The target is an AHH domain-containing protein from Gammaproteobacteria.

Target sequence: MQAHHVIPVDIWKKHDSFFNSIGMGGSRDSIGNGIHIPGSQAAYKEGLGKGMAVFHSSKHDNYSNIVSDEISLIKDRFNAKELTAKEARIEVKKLQMDLKRRLWSGDVPKTKCGRIY

Starting minibinder sequence: DRELMEILFALHEAAGKVETVLEDDDDIKRAASAGEATGGAPLSPAERRFYESLYRMLKEMIRAVMRLL

Modelled complex:
Amino acid sequence: MQAHHVIPVDIWKKHDSFFNSIGMGGSRDSIGNGIHIPGSQAAYKEGLGKGMAVFHSSKHDNYSNIVSDEISLIKDRFNAKELTAKEARIEVKKLQMDLKRRLWSGDVPKTKCGRIY
Amino acid sequence: DRELMEILFALHEAAGKVETVLEDDDDIKRAASAGEATGGAPLSPAERRFYESLYRMLKEMIRAVMRLL
């Protein structure tokens, strides 16, 4: 099991000014942005009886693009003044929880072997 | 281990709610220091310590659950 960034580091950096503007500039490495998932196919197979559906061992551009798109939707609402900074933080945290559940359920782009891609 | 996973997600959700309370307190105090209107009352020092302790306990509980997985 390895700790992974739910919003990937490169996606966080891409939207860094947004996260800073809503008071989340220091939250990249917080527990809210982390989840433990298998880091290899072997660990994944060991975890199958425990409800784990995916593993992470390489780049996952498709997952990252999904996350970036979701962040952009929240950012657009914040920039359009439809969300306050507080409301935008709440939306990002809801997204982080949604992504954690999806990673554990396997509702993300993955190979037949369970590798996130 | 579905029950253990649901416990883990409940702990993550609780930790996120506690983190929000602390972040809101930070915002209120920062806005007050800048002379800006605030969206509510800041936490008292005792309340702040309680939520900080709770956050630490939730992080340790998450780590403990992960050792079982």

All structures and binding outcomes described here are computed, and none has been measured.

The first step changes the binder's Lys59 to Trp, in helix 2, and is predicted to diminish binding. The lysine lies against the target's Ile31, whereas the tryptophan variant cannot be placed reliably on the target. A rigid indole may not fit where a slim, flexible chain does, though there are no new contacts to check that against. The starting sequence remains the best design so far.

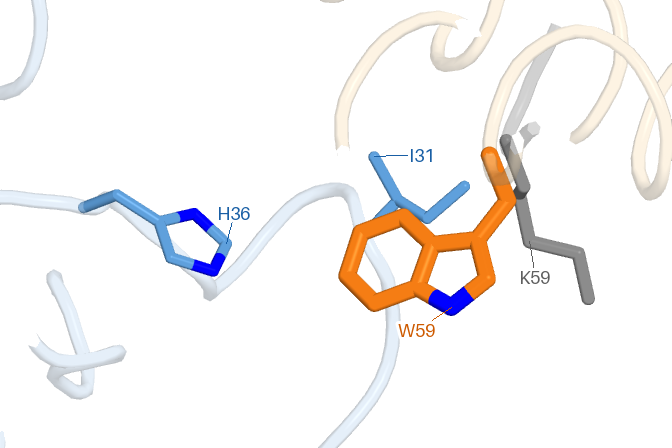
Lys59 to Trp beside the target's Ile31 and His36, with the old side chain in gray, the new one in orange and target residues in blue. These views use one predicted model apiece and draw its polar contacts as dashes; the description keeps to bonds found in a majority of the models.

Thr20 to Asp, in the binder's helix 1, is predicted to be harmful. The threonine only grazes the target's Lys93, and with aspartate no dependable bound arrangement emerges. An acid near a lysine looks attractive on paper, but aspartate may be too short to pair well from here, and it is a poor helix former. Thr20 stays.

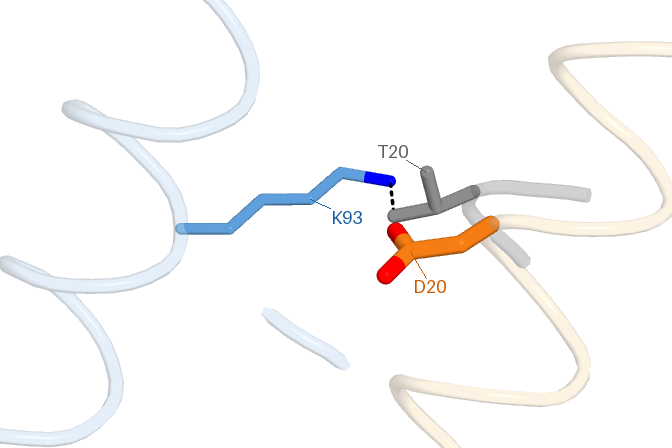
Thr20 to Asp, shown with the target's Lys93.

Next door in the binder, Glu19 to Asn is predicted to diminish binding. Glu19 makes a salt bridge with the target's Lys93, while the position of the asparagine variant is uncertain. Asparagine has neither the charge nor the reach of glutamate, so loss of that pairing is the likely cost. The mutation is dropped.

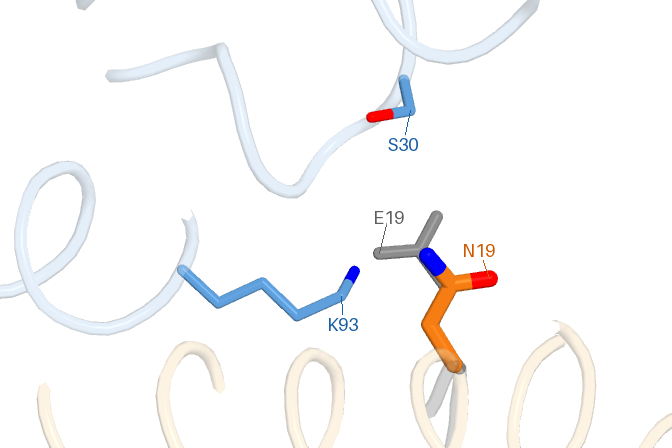
Glu19 to Asn, with Ser30 and Lys93 of the target.

Changing His12 to Tyr in helix 1 is predicted to be harmless, though no gain. The histidine nestles among the target's Ile31, Met97 and Lys100 and hydrogen bonds to Lys100. Tyrosine touches the same residues without the hydrogen bond, suggesting that a flat ring filling this space matters more than the polar contact. The binder keeps His12.

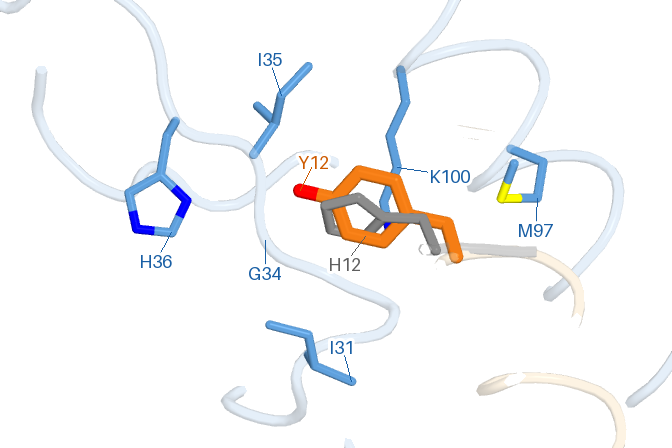
His12 to Tyr among target residues including Ile31, Met97 and Lys100.

The next step pairs Glu6 to Lys, in helix 1, with Leu69 to Phe, at the binder's C-terminus, and is predicted to leave binding about the same. Neither residue at position 6 has a lasting contact in this comparison. Leu69 rests against the target's Lys50 and Trp104, with a backbone hydrogen bond to Lys50. Phenylalanine stays on Lys50 but trades Trp104 for the target's Met52, and the backbone bond passes to the binder's Leu68. It looks like an even exchange, and neither mutation is kept.

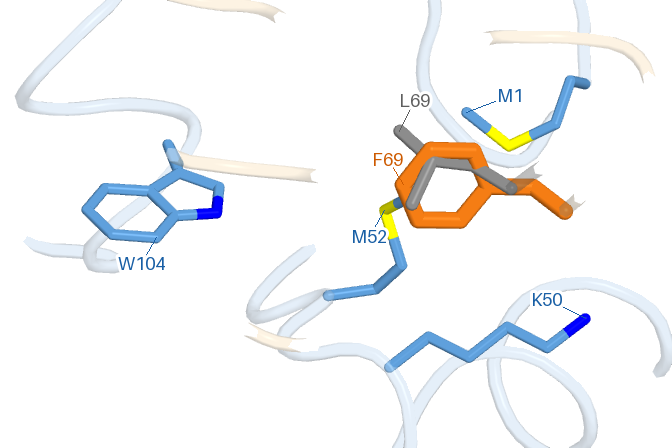
Leu69 to Phe, with the target's Met1, Lys50, Met52 and Trp104.

Glu23 to Gln, in helix 1, is predicted to boost binding. The glutamate forms a salt bridge with the target's Lys93. Glutamine holds that lysine through a hydrogen bond instead, also bonds to the target's Ser27, and lies against its Arg89. An amide can both donate and accept hydrogen bonds, which may suit this spot better, particularly as the binder's Glu19 already offers Lys93 a countercharge. This variant becomes the best design so far.

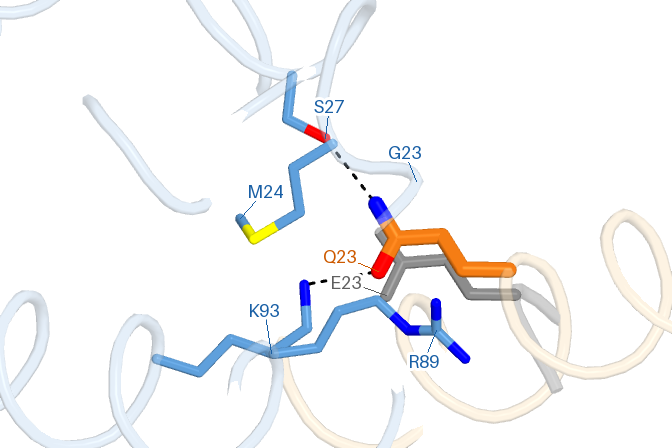
Glu23 to Gln, with target residues including Ser27, Arg89 and Lys93.

On that background, Thr20 to Glu is predicted to boost binding greatly. Threonine simply leans on the target's Lys93, but glutamate forms salt bridges with Arg89 and Lys93 and touches Ile90. The binder's Asp24 gives up its own bridge to Arg89. Given that aspartate fares poorly at position 20, the extra methylene probably brings the carboxylate within reach of these basic groups, although the aspartate was tried before Gln23 was present. Glu20 is carried forward with Gln23.

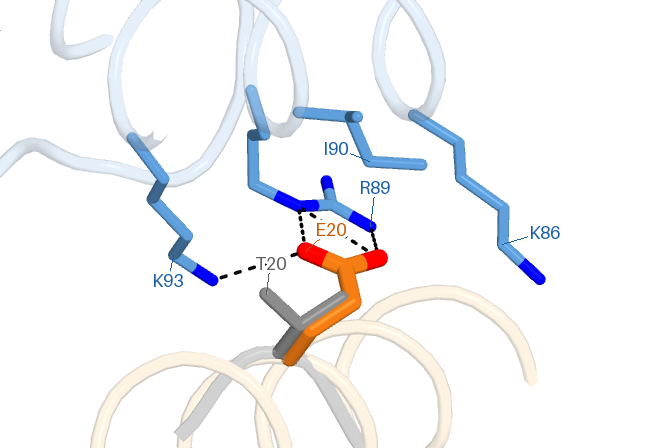
Thr20 to Glu beside the target's Lys86, Arg89, Ile90 and Lys93.

In helix 2, Ile62 to Leu together with Met66 to Arg is predicted to be harmless. Leucine meets the target's Ile31 as isoleucine does. Arginine preserves methionine's contact with the target's His36 and adds a hydrogen bond to it, while the binder's Ala15 comes against Ile31. The added contacts bring no evident benefit, for reasons the structure leaves open, and the pair is set aside.

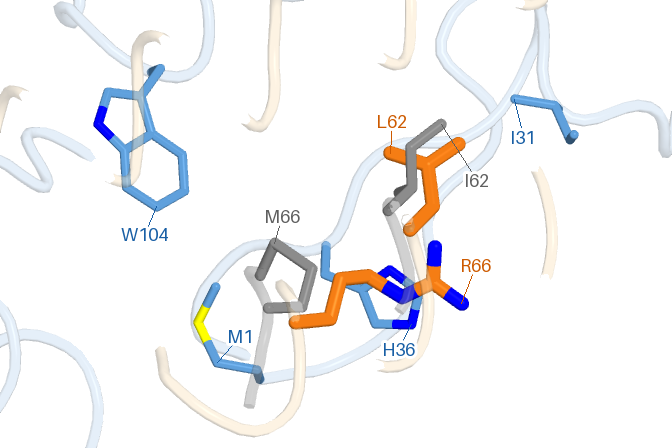
Ile62 to Leu and Met66 to Arg, with the target's Met1, Ile31, His36 and Trp104.

Back in helix 1, Glu20 to Met is predicted to diminish binding sharply. Methionine still touches the target's Ile90 and Lys93, but cannot form the salt bridges to Arg89 and Lys93. The binder's Asp24 recovers its bridge to Arg89, and its Glu19 fits less closely against Lys93. A long, neutral side chain is a poor substitute, which points to charge as a major part of glutamate's contribution. Glu20 stays.

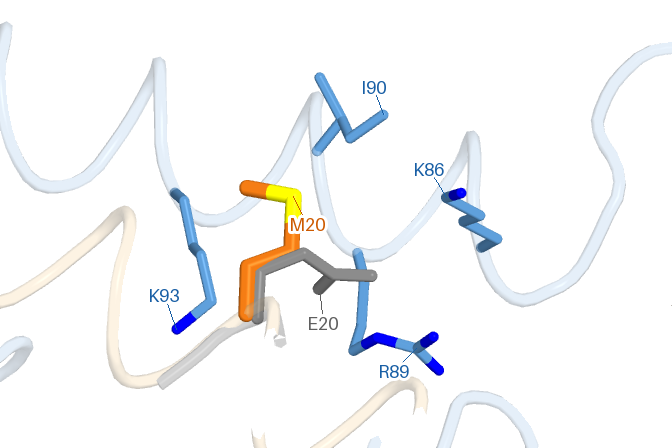
Glu20 to Met, shown with Lys86, Arg89, Ile90 and Lys93 of the target.

His12 to Ile combined with Asp24 to Gln, both in helix 1, is predicted to be very harmful. Isoleucine reaches the target's Ile31 and Lys100 but loses Met97 and the hydrogen bond to Lys100. At position 24, a salt bridge to the target's Lys86 becomes a hydrogen bond. Packing also slips between the binder's Phe9 and Met97, and between its Glu19 and Lys93. The damage cannot be assigned to either mutation alone, and both are dropped.

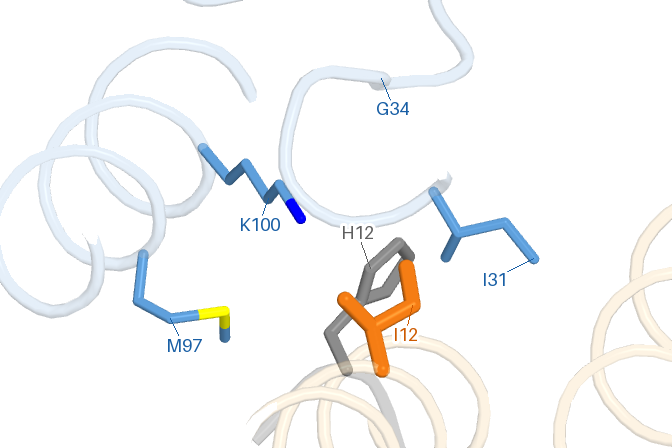
His12 to Ile, with the target's Ile31, Gly34, Met97 and Lys100.

His12 to Val, made alone, is predicted to diminish binding greatly. Valine keeps contact with the target's Met97 and Lys100, but loses Ile31 and the hydrogen bond. Since tyrosine does without that bond at no apparent cost, the likelier trouble is that a small, branched side chain cannot span from Ile31 to Met97 as a ring does. His12 is retained.

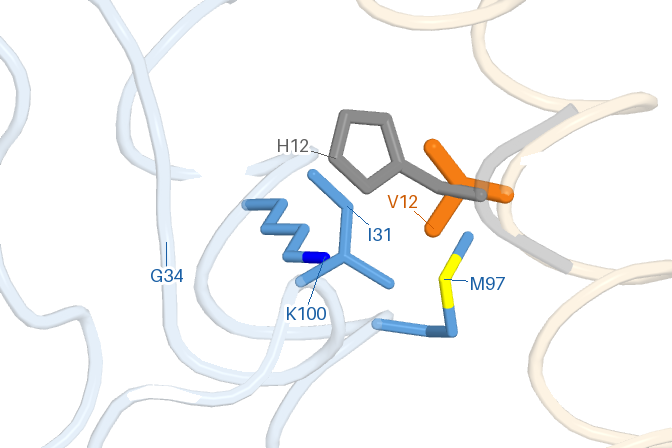
His12 to Val amid Ile31, Gly34, Met97 and Lys100 of the target.

At the binder's N-terminus, Asp1 to Asn is predicted to make little difference to binding. Aspartate sits against the target's Lys50 without forming a salt bridge, and asparagine only brushes it. This contact at the end of the chain seems to contribute little, and the best design so far is unchanged.

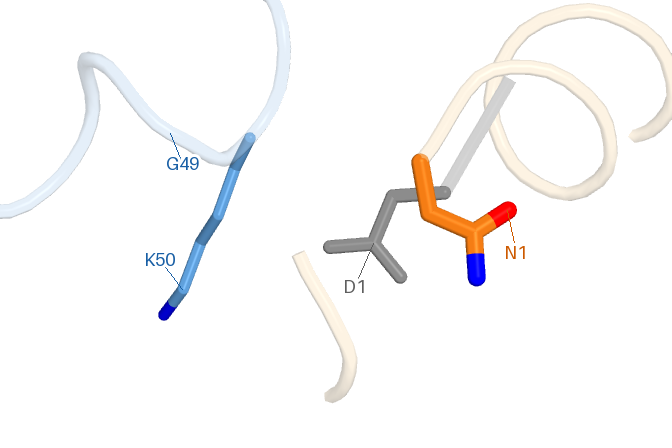
Asp1 to Asn near the target's Gly49 and Lys50.

Glu19 to Arg, in helix 1, is predicted to be strongly harmful. Glutamate lies along the target's Lys93 and pairs with its charge, whereas the arginine variant settles into no trustworthy complex. Reversing the charge probably turns attraction into repulsion, which agrees with the asparagine result in pointing to a need for an acid here. Glu19 stays.

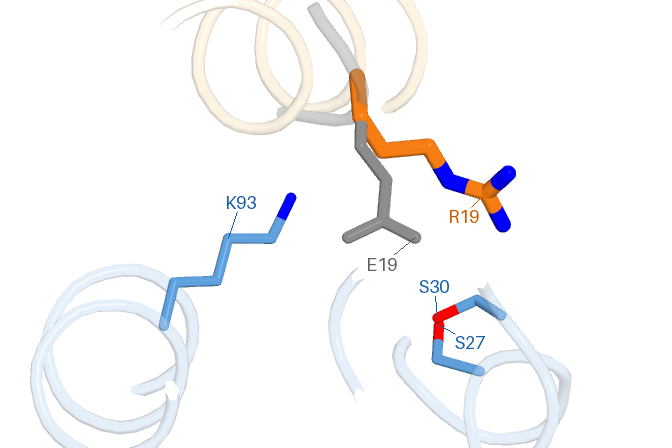
Glu19 to Arg, with the target's Ser27, Ser30 and Lys93.

Earlier in the same helix, Phe9 to Leu is predicted to be harmless. The phenyl ring contacts the target's Met97, Lys100, Arg101 and Trp104, and leucine keeps all but Met97. A sizeable aliphatic group seems enough to cover the tryptophan and the hydrocarbon stems of the basic residues. With nothing gained, the binder keeps Phe9.

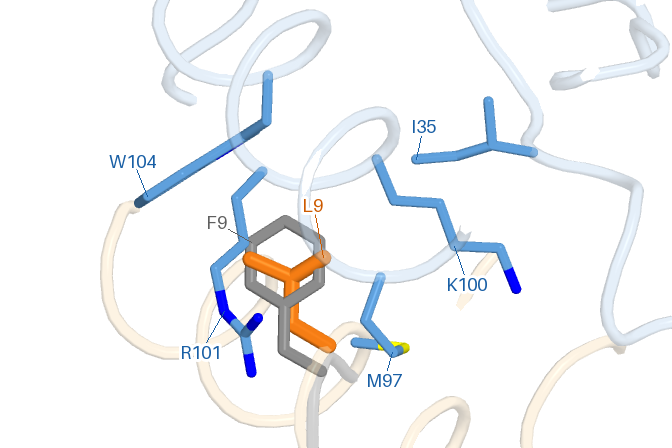
Phe9 to Leu, with target residues including Met97, Lys100, Arg101 and Trp104.

Glu20 to Thr along with Asp27 to Met, both in helix 1, is predicted to diminish binding severely. Threonine is left touching only the target's Lys93, and methionine exchanges aspartate's salt bridge to Arg89 for contact with the target's Gly23. The binder's Asp24 again picks up Arg89, while its Glu19 loses packing against Lys93. The earlier steps suggest that removing Glu20 could explain much of the loss, so the effect of Met27 is unresolved. Neither mutation is kept.

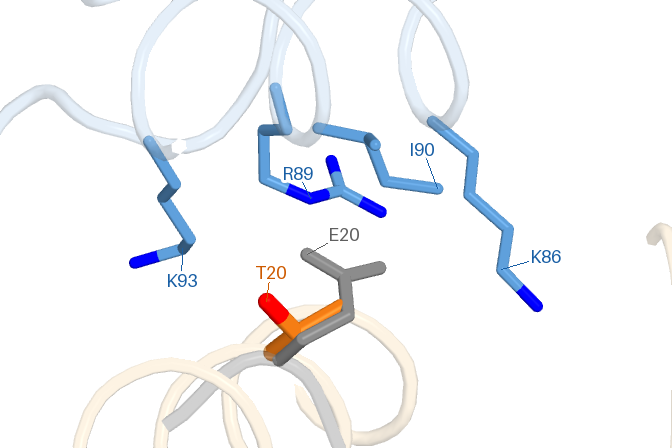
Glu20 to Thr beside Lys86, Arg89, Ile90 and Lys93 of the target.

Combining His12 to Glu with Glu19 to Ser is predicted to be very harmful. The original residues engage the target's Ile31, Met97 and Lys100 from position 12 and its Lys93 from position 19; the variant has no reliable placement. Removing both the ring and the salt bridge plausibly undermines separate parts of the interface, but their shares cannot be told apart. This pair is dropped.

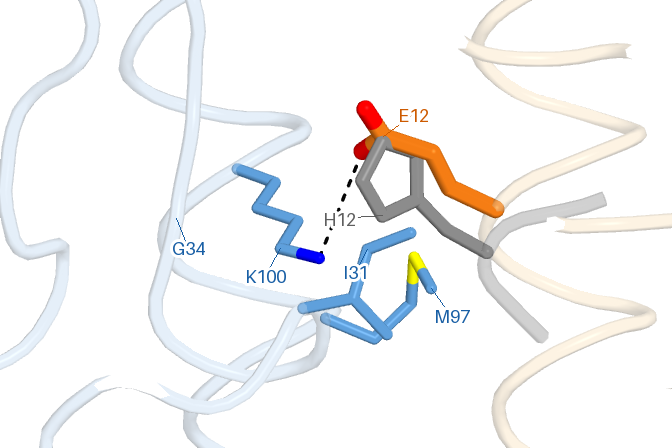
His12 to Glu, shown with the target's Ile31, Gly34, Met97 and Lys100.

Asp24 to Asn together with Asp27 to Glu, in helix 1, is predicted to be helpful. Asparagine gives up the salt bridge to the target's Lys86 and only skims Lys86 and Arg89. Glu27 maintains the bridge to Arg89, and the binder's Glu20 gains packing against Lys93. Perhaps the longer acid reaches Arg89 more comfortably, or neutralizing position 24 eases repulsion among the binder's clustered acids, but neither mutation is tested alone. Both are carried forward.

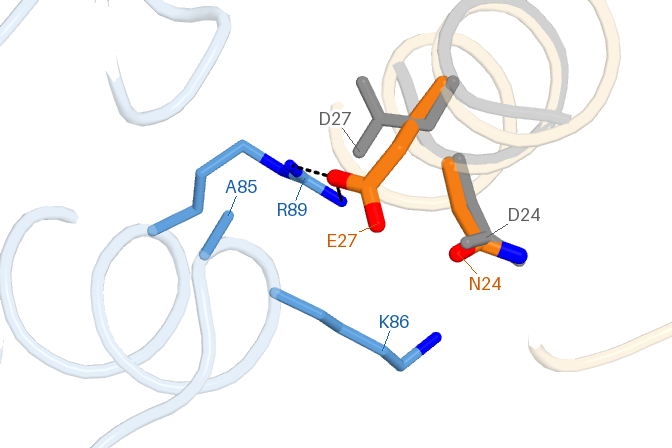
Asp24 to Asn and Asp27 to Glu, with the target's Ala85, Lys86 and Arg89.

The best design overall carries Thr20 to Glu, Glu23 to Gln, Asp24 to Asn and Asp27 to Glu. It is predicted to bind far better than the start, with a confidently modelled interface.

Final sequence: DRELMEILFALHEAAGKVEEVLQNDDEIKRAASAGEATGGAPLSPAERRFYESLYRMLKEMIRAVMRLL

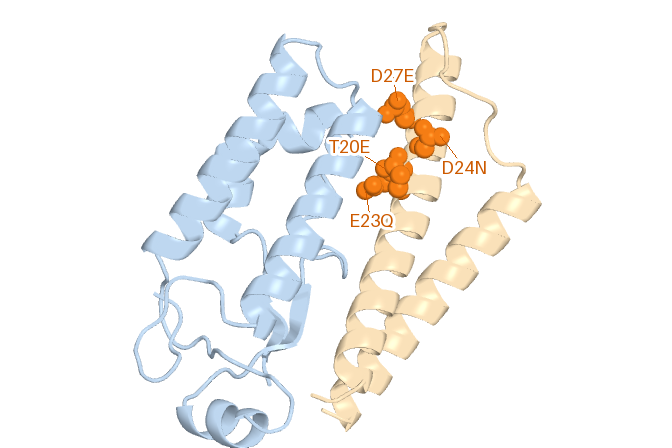
The whole final complex, with the target in pale blue, the binder in pale orange and the side chains that differ from the start as orange spheres.

Above all, the predictions favor a helix that presents long acidic side chains to the target's Arg89 and Lys93. That means glutamate at binder positions 19 and 20, supported by a neutral, hydrogen-bonding glutamine at 23. Asn24 and Glu27 are favored as a pair, and with them a salt bridge to the target's Lys86 is dispensable.

Further along the interface, they favor a ring at binder position 12, histidine or tyrosine, spanning the target's Ile31, Met97 and Lys100, and phenylalanine or leucine at 9 against its Trp104. From helix 2, the binder's Tyr55, Lys59 and Ile62 cover Ile31, while the changes tried at 62, 66 and the chain ends make little difference. What the predictions discourage in the binder is a small branched residue at 12, a neutral or positive one at 19, a short acid or an uncharged residue at 20, and tryptophan at 59.